# Shaping an antibody Fv against a RidA family protein

## The starting design and its pose

The starting design was an antibody Fv, modelled against the helices, strands and loops on one face of a RidA family protein from Hyphomicrobiales.

Target sequence: MTGQAKVDDTLLADAAYLPGQVANLTRGASVTAQTNEILERINDMLLREGTDKSEIILANIWLRDLASFEEMNRVWGAWMPDGGTPRRATFEDKNLPPMCAVRIDVAASRKSGGRQIF

Starting Fv: VH: EVQLVQSGAEVKKPGESLKISCKGSGYTFTSYWIGWVRQMPGKGLEWMGDIAPKNSFKTYSEKFKVQVTISADKSISTAYLQWSSLKASDTAMYYCARYANDDPLKSITGLDYWGQGTLVTVSS VL: DIVMTQTPLSLSVTPGQPASISCRSSQSLDYSADFGQLHWYLQKPGQSPQLLIYKVSNRYSGVPDRFSGSGSGTDFTLKISRVEAEDVGVYYCSQLTLLPLTFGQGTKVEIK

The two are predicted to dock like this:
Amino acid sequence: MTGQAKVDDTLLADAAYLPGQVANLTRGASVTAQTNEILERINDMLLREGTDKSEIILANIWLRDLASFEEMNRVWGAWMPDGGTPRRATFEDKNLPPMCAVRIDVAASRKSGGRQIF
Amino acid sequence: EVQLVQSGAEVKKPGESLKISCKGSGYTFTSYWIGWVRQMPGKGLEWMGDIAPKNSFKTYSEKFKVQVTISADKSISTAYLQWSSLKASDTAMYYCARYANDDPLKSITGLDYWGQGTLVTVSS
Amino acid sequence: DIVMTQTPLSLSVTPGQPASISCRSSQSLDYSADFGQLHWYLQKPGQSPQLLIYKVSNRYSGVPDRFSGSGSGTDFTLKISRVEAEDVGVYYCSQLTLLPLTFGQGTKVEIK
Repeated sequence: MTGQAKVDDTLLADAAYLPGQVANLTRGASVTAQTNEILERINDMLLREGTDKSEIILANIWLRDLASFEEMNRVWGAWMPDGGTPRRATFEDKNLPPMCAVRIDVAASRKSGGRQIF
Repeated sequence: EVQLVQSGAEVKKPGESLKISCKGSGYTFTSYWIGWVRQMPGKGLEWMGDIAPKNSFKTYSEKFKVQVTISADKSISTAYLQWSSLKASDTAMYYCARYANDDPLKSITGLDYWGQGTLVTVSS
Repeated sequence: DIVMTQTPLSLSVTPGQPASISCRSSQSLDYSADFGQLHWYLQKPGQSPQLLIYKVSNRYSGVPDRFSGSGSGTDFTLKISRVEAEDVGVYYCSQLTLLPLTFGQGTKVEIK
């Protein structure tokens, strides 16, 4: 597990966690296309959890090749709102699933106006 | 002018509680994470944890997570570090510090502004 | 946890001479300087720490250009091209790549 970051269980106590997001439809396509697909899925998943991308507190990004960093980061930067930025780390992982160039984990805080779960 | 102003020095006995404060000014408080760093007398820096004041999400060092509570009151731009039962080994300087935001990465980065420190002395 | 190891722990420098401080991490911190979360701080006597270099090689605002940072992977270096009296204090490297955030032990720089 070279360079892999693990999400701390303490960090996840108050958050919605979306592990291991990789492209499905755009496998084999550009890093831009794969990153866009992943981020759109994350957006939809967060909305179903009653939160949104402005509440992201943690992101871990794995790239098959770090040479793709600037391409991935351009998509990320255009997608993320300004201010209140998360803790983020990007690593290389040569062992991503076949034809996947990007994997993204996120954790987002749950909105305080949401329901208490008993 | 960005400032982090901490509460004054404290002299306490073992078993007493304590809450120290860090007030941020000169910037939008909820846009920046606040970290807490301990420096024991004559020693180096130790990260204790941090808080995102926007949503009060907290991160703790495993060493400190059962010893202290980190909190913030964004209505008065203040972060807090709190002990329920102090020990003599808690004698140290405690700093709050603000994480810079890396605009191209849209992520936090290094600690760019530091409070003046709060000296906590715990002795019988 | 990622252990940050600084060498030397103490350094006495003649004014105007260069100084070099090494910081080694127990695991890789970055895959390039563009997104490595390796930072350098200076704590002058009696003062709070201050940020000098962020993300390996970027000088923070107001930091003189005699300070430079370099490195990748596990090996990082802070250089002071010409040490001045105001540069005395303890230098810390730190990493933010993986939790917990960790600091090196510090390198005390003195003028001899």

All structures and effects reported here were predicted by a structural model and, though plausible, remain unverified. Binder residues carry the prefix H: or L: for the heavy or light chain and are numbered sequentially along each chain; residues without a prefix belong to the target.

CDR-H3 lay across a target helix and the segment that follows it. H:Leu105 rested on Phe69 and Arg88, H:Lys106 formed a salt bridge with Asp82, and H:Ile108 sat against Pro86 and Arg87. Nearby, H:Trp33 and H:Asn101 hydrogen-bonded to Thr85. In CDR-H2, H:Asp50 paired with Arg87, H:Lys54 and H:Asn55 made hydrogen bonds around Ser54 and Glu55, and H:Phe57 covered Leu11, Asp14 and Ile57. The light chain made side-chain contacts with Ala5, Phe69, Arg87 and Phe91.

Each variant was compared with the reference, meaning the best design up to that point.

## CDR-H3 and CDR-L1

The replacement H:I108L left predicted binding essentially unchanged, and isoleucine was retained. It had shared a main-chain hydrogen bond with Pro86 while leaning on Pro86 and Arg87. Leucine lost that bond and settled against Thr85 and Arg87. In the light chain, L:Ser32 gained a hydrogen bond to the Thr90 backbone and L:Leu98 reached Gly3, while L:Phe35 left Phe69. An aliphatic side chain of equal volume could apparently be accommodated by small adjustments.

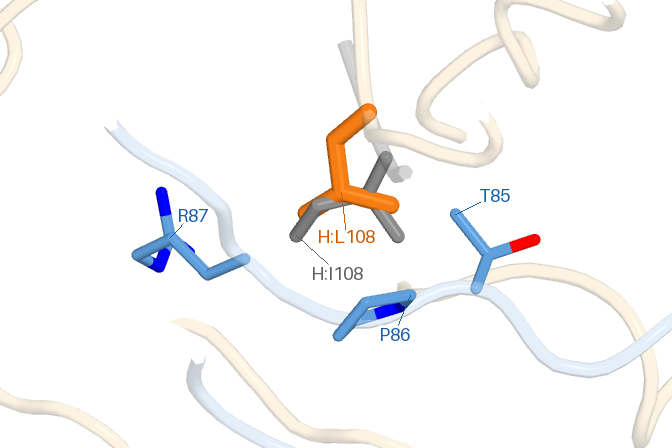
H:I108L beside Thr85, Pro86 and Arg87, with the old side chain in gray, the new one in orange and target residues in blue. Each close-up shows one of several predicted models, with close polar atoms joined by dashes; the description keeps to bonds found in a majority of the models.

L:F35V came out level with the reference in the prediction and was not kept. The phenyl ring had lain against Phe69, whereas the shorter valine found no lasting partner, and H:Leu105 also lost its side-chain contact with Arg88. The pairing of the aromatic rings therefore seemed to contribute little.

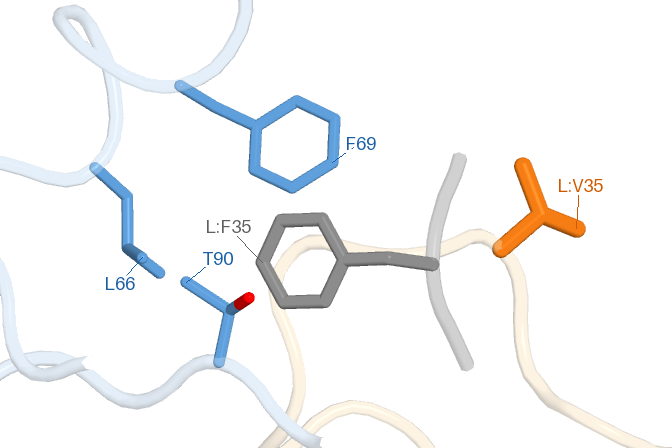
L:F35V with target residues Leu66, Phe69 and Thr90.

## CDR-H2 and its surroundings

The double variant H:T59R + H:N101L was a far poorer predicted binder and was discarded. H:Thr59 had only grazed Arg87, while H:Asn101 in CDR-H3 had hydrogen-bonded to Thr85. The variant could not be placed reliably on the target, so its contacts were unknown. A new positive charge near Arg87 may have been repelled, and a leucine side chain cannot hydrogen-bond as an amide does, but the loss could not be assigned to either replacement alone.

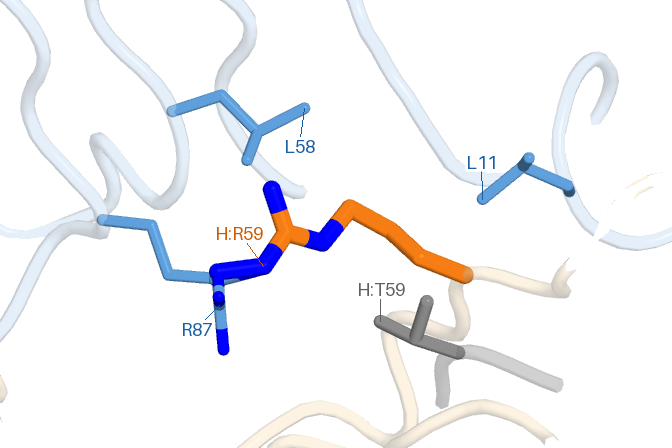
H:T59R with target residues Leu11, Leu58 and Arg87.

With H:F57I, predicted affinity was lower, and the reference stood. Phenylalanine had spanned Leu11 and Asp14 on a helix and Ile57 on a strand. The isoleucine variant yielded no trustworthy pose. Since both side chains are nonpolar, the result suggested that this patch needed the reach or flat face of a ring as well as hydrophobicity.

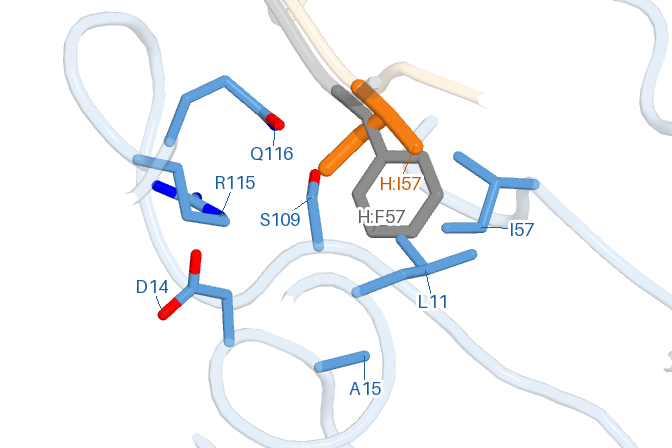
H:F57I among target residues including Leu11, Asp14, Ala15 and Ile57.

H:N55P came out behind in the prediction and was dropped. Asparagine had hydrogen-bonded to Glu55 and Ser109 and fitted closely against the latter; with proline, the arrangement of the complex was uncertain. Proline lacks hydrogen-bond donors and restricts the backbone, so lost polar contacts, a distorted loop or both may have been responsible.

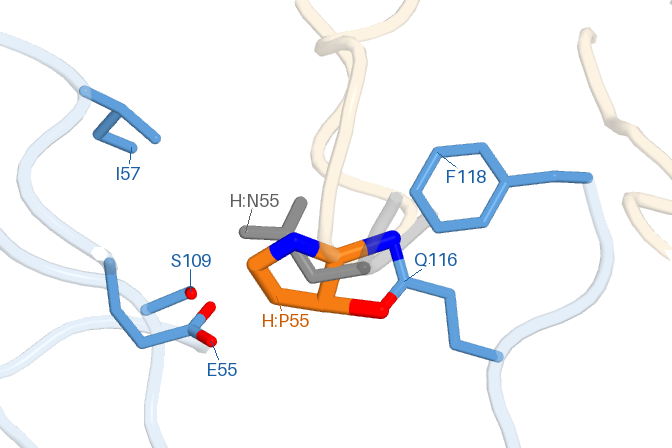
H:N55P and nearby target residues, including Glu55, Ile57 and Ser109.

## The light chain around Phe91

L:L98V made no appreciable difference to predicted binding, so leucine stayed. This CDR-L3 residue had touched Ala5 and Phe91. Valine, shorter by one carbon, held on to neither, although L:Tyr31 picked up a contact with Gly3. The leucine contacts were probably minor or easily offset.

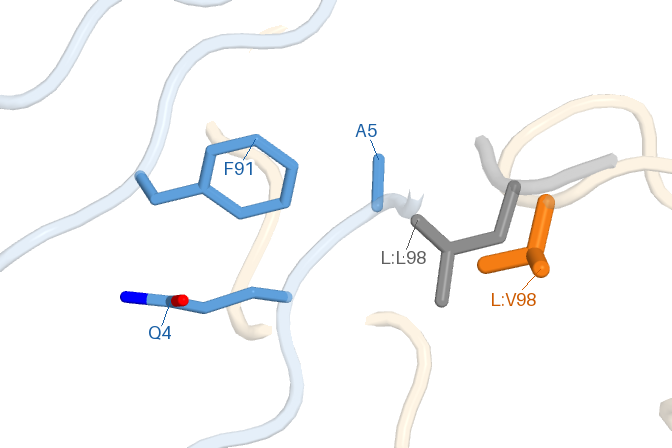
L:L98V with target residues Gln4, Ala5 and Phe91.

By the score, L:T97F was about equal to the reference, and it was not adopted. Threonine had merely brushed Ala89 and Phe91, while phenylalanine pressed against both and against Gly3. H:Ser31 also gained a main-chain hydrogen bond with Gly84 and L:Asp34 met Thr90, but L:Phe35 parted from Phe69. Fuller coverage of this strand thus brought no net predicted benefit.

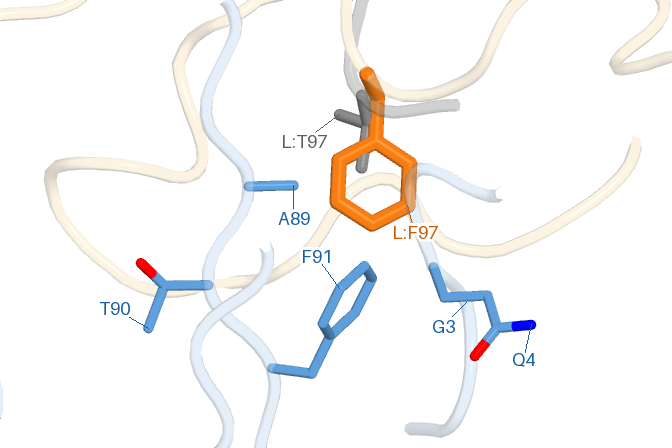
L:T97F with target residues Gly3, Gln4, Ala89, Thr90 and Phe91.

Predicted affinity stayed about the same with L:Y31I, which was set aside. The CDR-L1 tyrosine had rested on Phe91, whereas isoleucine only skimmed Thr90 and Phe91. L:Ser32 acquired a hydrogen bond to the Thr90 backbone, and the contact between L:Phe35 and Phe69 disappeared. The ring seemed dispensable in this background, perhaps because the neighbouring serine compensated.

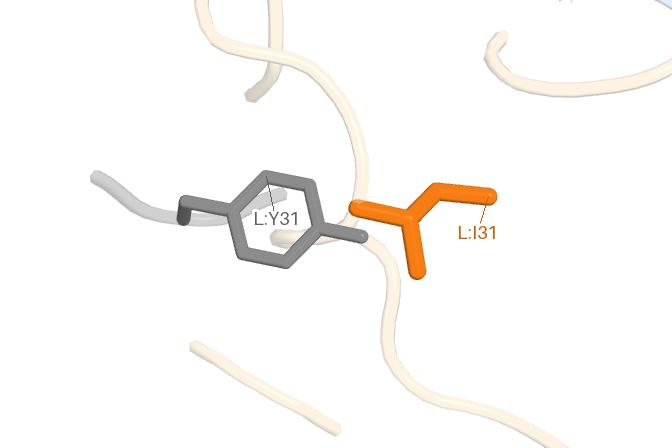
L:Y31I, with the old binder laid onto the new pose and no target residue near enough to be drawn.

L:L98F was neither a better nor a poorer predicted binder, and the starting design remained the reference. The larger ring gave up leucine's contacts with Ala5 and Phe91 for a glancing approach to Gly3 and Gln4, and L:Phe35 again lost Phe69. Together with the valine result, this pointed to a tolerant position at the edge of the interface.

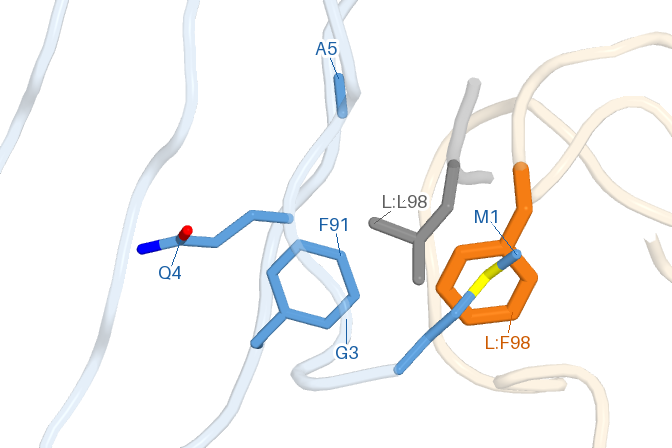
L:L98F with target residues Met1, Gly3, Gln4, Ala5 and Phe91.

L:L29Y improved predicted binding and became the new reference. Neither leucine nor tyrosine at this CDR-L1 position was in sustained contact with the target. The changes appeared further along the loop, where L:Ser32 came against Phe91 and L:Asp34 against Thr90, while L:Phe35 left Phe69. The bulkier residue may have acted indirectly by altering how the loop met the strand. Similar shifts had accompanied neutral variants, however, so the contacts explained the gain only in part.

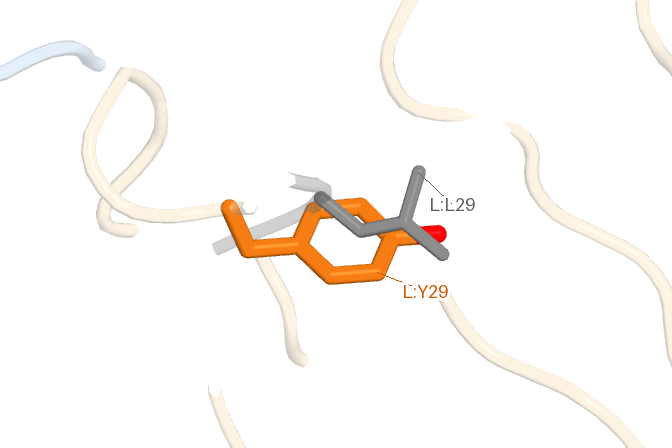
L:L29Y, with no target residue close enough to be drawn.

## CDR-H2 and the light-chain loops

H:F57W + L:L96V came out ahead of the L:L29Y reference in the prediction, and both replacements were carried forward. In that reference, H:Phe57 had engaged only Ile57; tryptophan extended over Leu11, Asp14, Ala15 and Ile57. L:Val96 in CDR-L3, like the leucine before it, made only marginal contact with Arg87. Elsewhere, H:Trp33 gained a contact with Arg87 and L:Ala33 lost one with Leu66. The broad indole bridging helix and strand offered a plausible explanation, but neither replacement was examined alone, so the credit belonged to the pair.

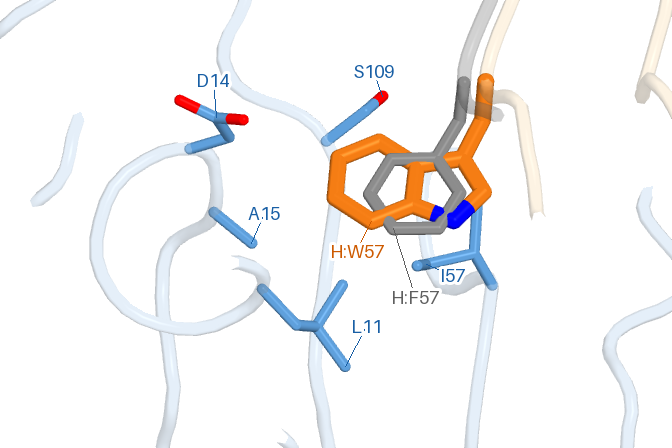
H:F57W with target residues Leu11, Asp14, Ala15, Ile57 and Ser109.

Adding L:F35Y gave a better predicted binder, which took over as the reference. Phenylalanine had by then been lying against Thr90, yet tyrosine kept no persistent contact with the target. H:Trp33 gained a contact with Pro86, while H:Ser107 lost its hydrogen bonds to the backbone of Pro86 and Arg88. These changes did not account for the improvement. The hydroxyl group may simply have suited a position that was not buried against the target.

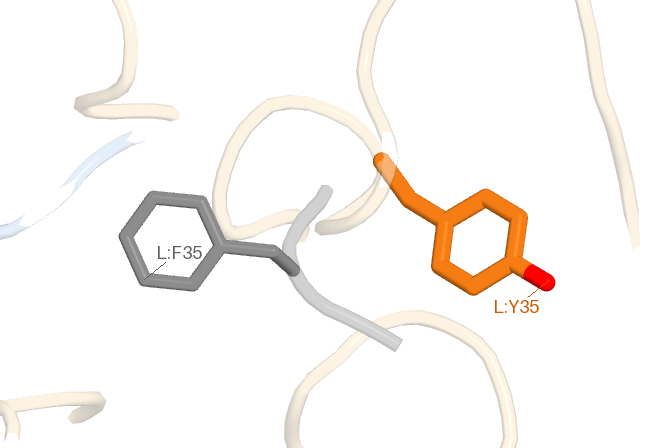
L:F35Y, with the old binder superposed on the new pose and no target residue within drawing range.

## The heavy-chain contacts

H:K54Q sharply reduced predicted binding, and lysine was retained. It had donated a hydrogen bond to the backbone of Ser54, whereas glutamine formed no stable interaction with the target. The contacts of H:Trp33 with Pro86 and of L:Thr97 with Phe91 were also lost. Glutamine can donate hydrogen bonds too, so lysine's greater length or its positive charge, well suited to a backbone carbonyl, was probably what mattered.

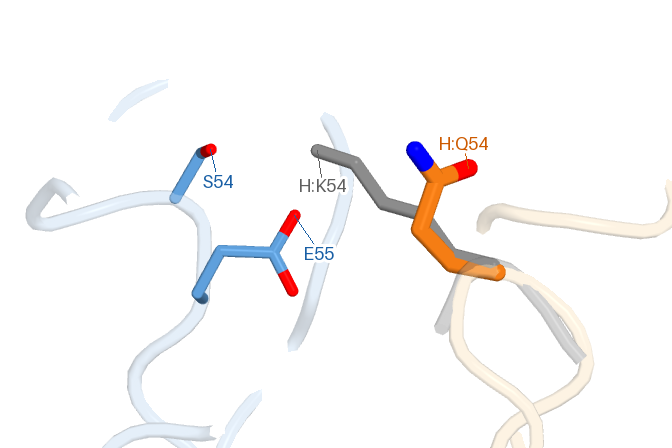
H:K54Q with target residues Ser54 and Glu55.

The H:W57Y variant was inferior by the score and was not taken further. Tyrosine preserved tryptophan's contacts with Leu11 and Ile57 but not those with Asp14 and Ala15, and a new hydrogen bond from H:Asn55 to Ser109 did not make up the difference. This single replacement supported a role for tryptophan itself. With the earlier isoleucine result, it suggested that the patch favored a broad aromatic surface.

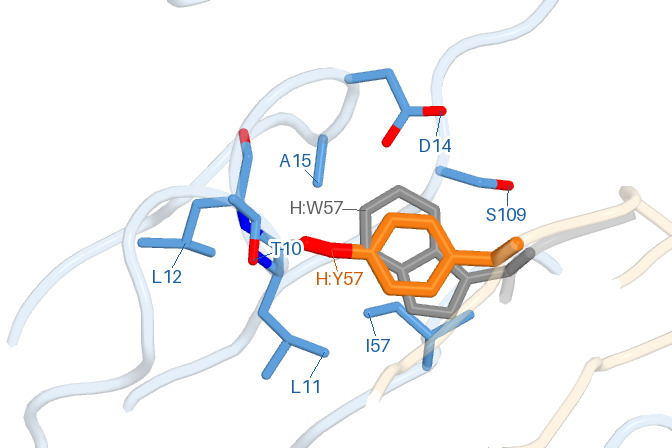
H:W57Y among target residues including Leu11, Asp14, Ala15 and Ile57.

Predicted affinity was much lower with H:I108Y, leaving the reference unchanged. Isoleucine had lain against Pro86 and Arg87, bonded to Pro86 through the main chain, but no dependable pose emerged for tyrosine. Leucine had earlier lost that bond without penalty, so the likelier cause was a large ring with a polar tip in a space suited to a compact aliphatic group.

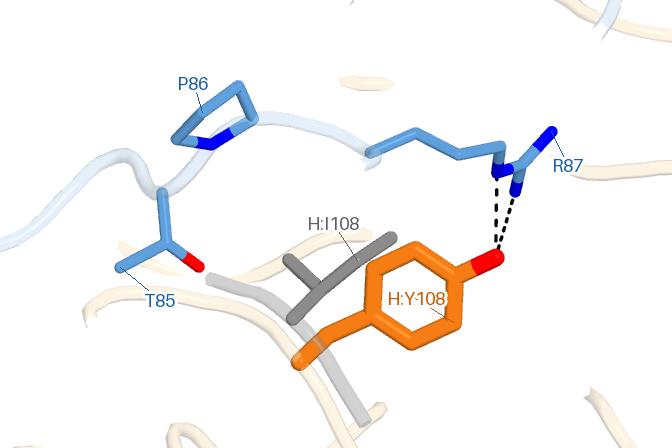
H:I108Y with target residues Thr85, Pro86 and Arg87.

## The resulting interface

The best design combined H:F57W + L:L29Y + L:F35Y + L:L96V. It was a far better predicted binder than the starting Fv, although its interface was modelled with only moderate confidence.

Final Fv: VH: EVQLVQSGAEVKKPGESLKISCKGSGYTFTSYWIGWVRQMPGKGLEWMGDIAPKNSWKTYSEKFKVQVTISADKSISTAYLQWSSLKASDTAMYYCARYANDDPLKSITGLDYWGQGTLVTVSS VL: DIVMTQTPLSLSVTPGQPASISCRSSQSYDYSADYGQLHWYLQKPGQSPQLLIYKVSNRYSGVPDRFSGSGSGTDFTLKISRVEAEDVGVYYCSQVTLLPLTFGQGTKVEIK

The main heavy-chain contacts persisted, while CDR-L1 now made main-chain hydrogen bonds with the target strand, L:Tyr31 with Glu92 and L:Ala33 with Thr90. In the framework, H:Lys65 hydrogen-bonded to Thr10, and H:Glu62 lay near the like-charged Asp8, a possible liability that no variant examined.

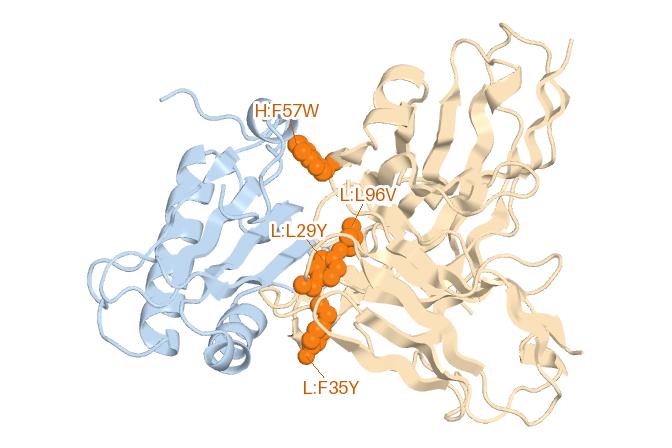
The whole final complex, with the target in pale blue, the binder in pale orange and side chains that differ from the start as orange spheres.

## What the target asks of a binder

The predictions favored an interface carried by the heavy chain. In CDR-H2, this meant a broad aromatic residue, H:Trp57, over Leu11, Asp14, Ala15 and Ile57; a long cationic donor, H:Lys54, at the Ser54 backbone; and a small polar residue, H:Asn55, by Glu55 and Ser109. In CDR-H3, position H:108 suited isoleucine or leucine. The salt bridges of H:Asp50 and H:Lys106 and the close fit of H:Trp33 and H:Leu105 appeared in both the starting and final designs, but were never varied.

The light chain was more permissive: gaining or losing side-chain contact with Phe91 at L:31, L:97 or L:98 made little difference. The predictions instead favored tyrosine at L:29 and L:35, neither in steady contact with the target. They disfavored isoleucine or tyrosine at H:57, glutamine at H:54, proline at H:55, tyrosine at H:108, and arginine at H:59 combined with leucine at H:101.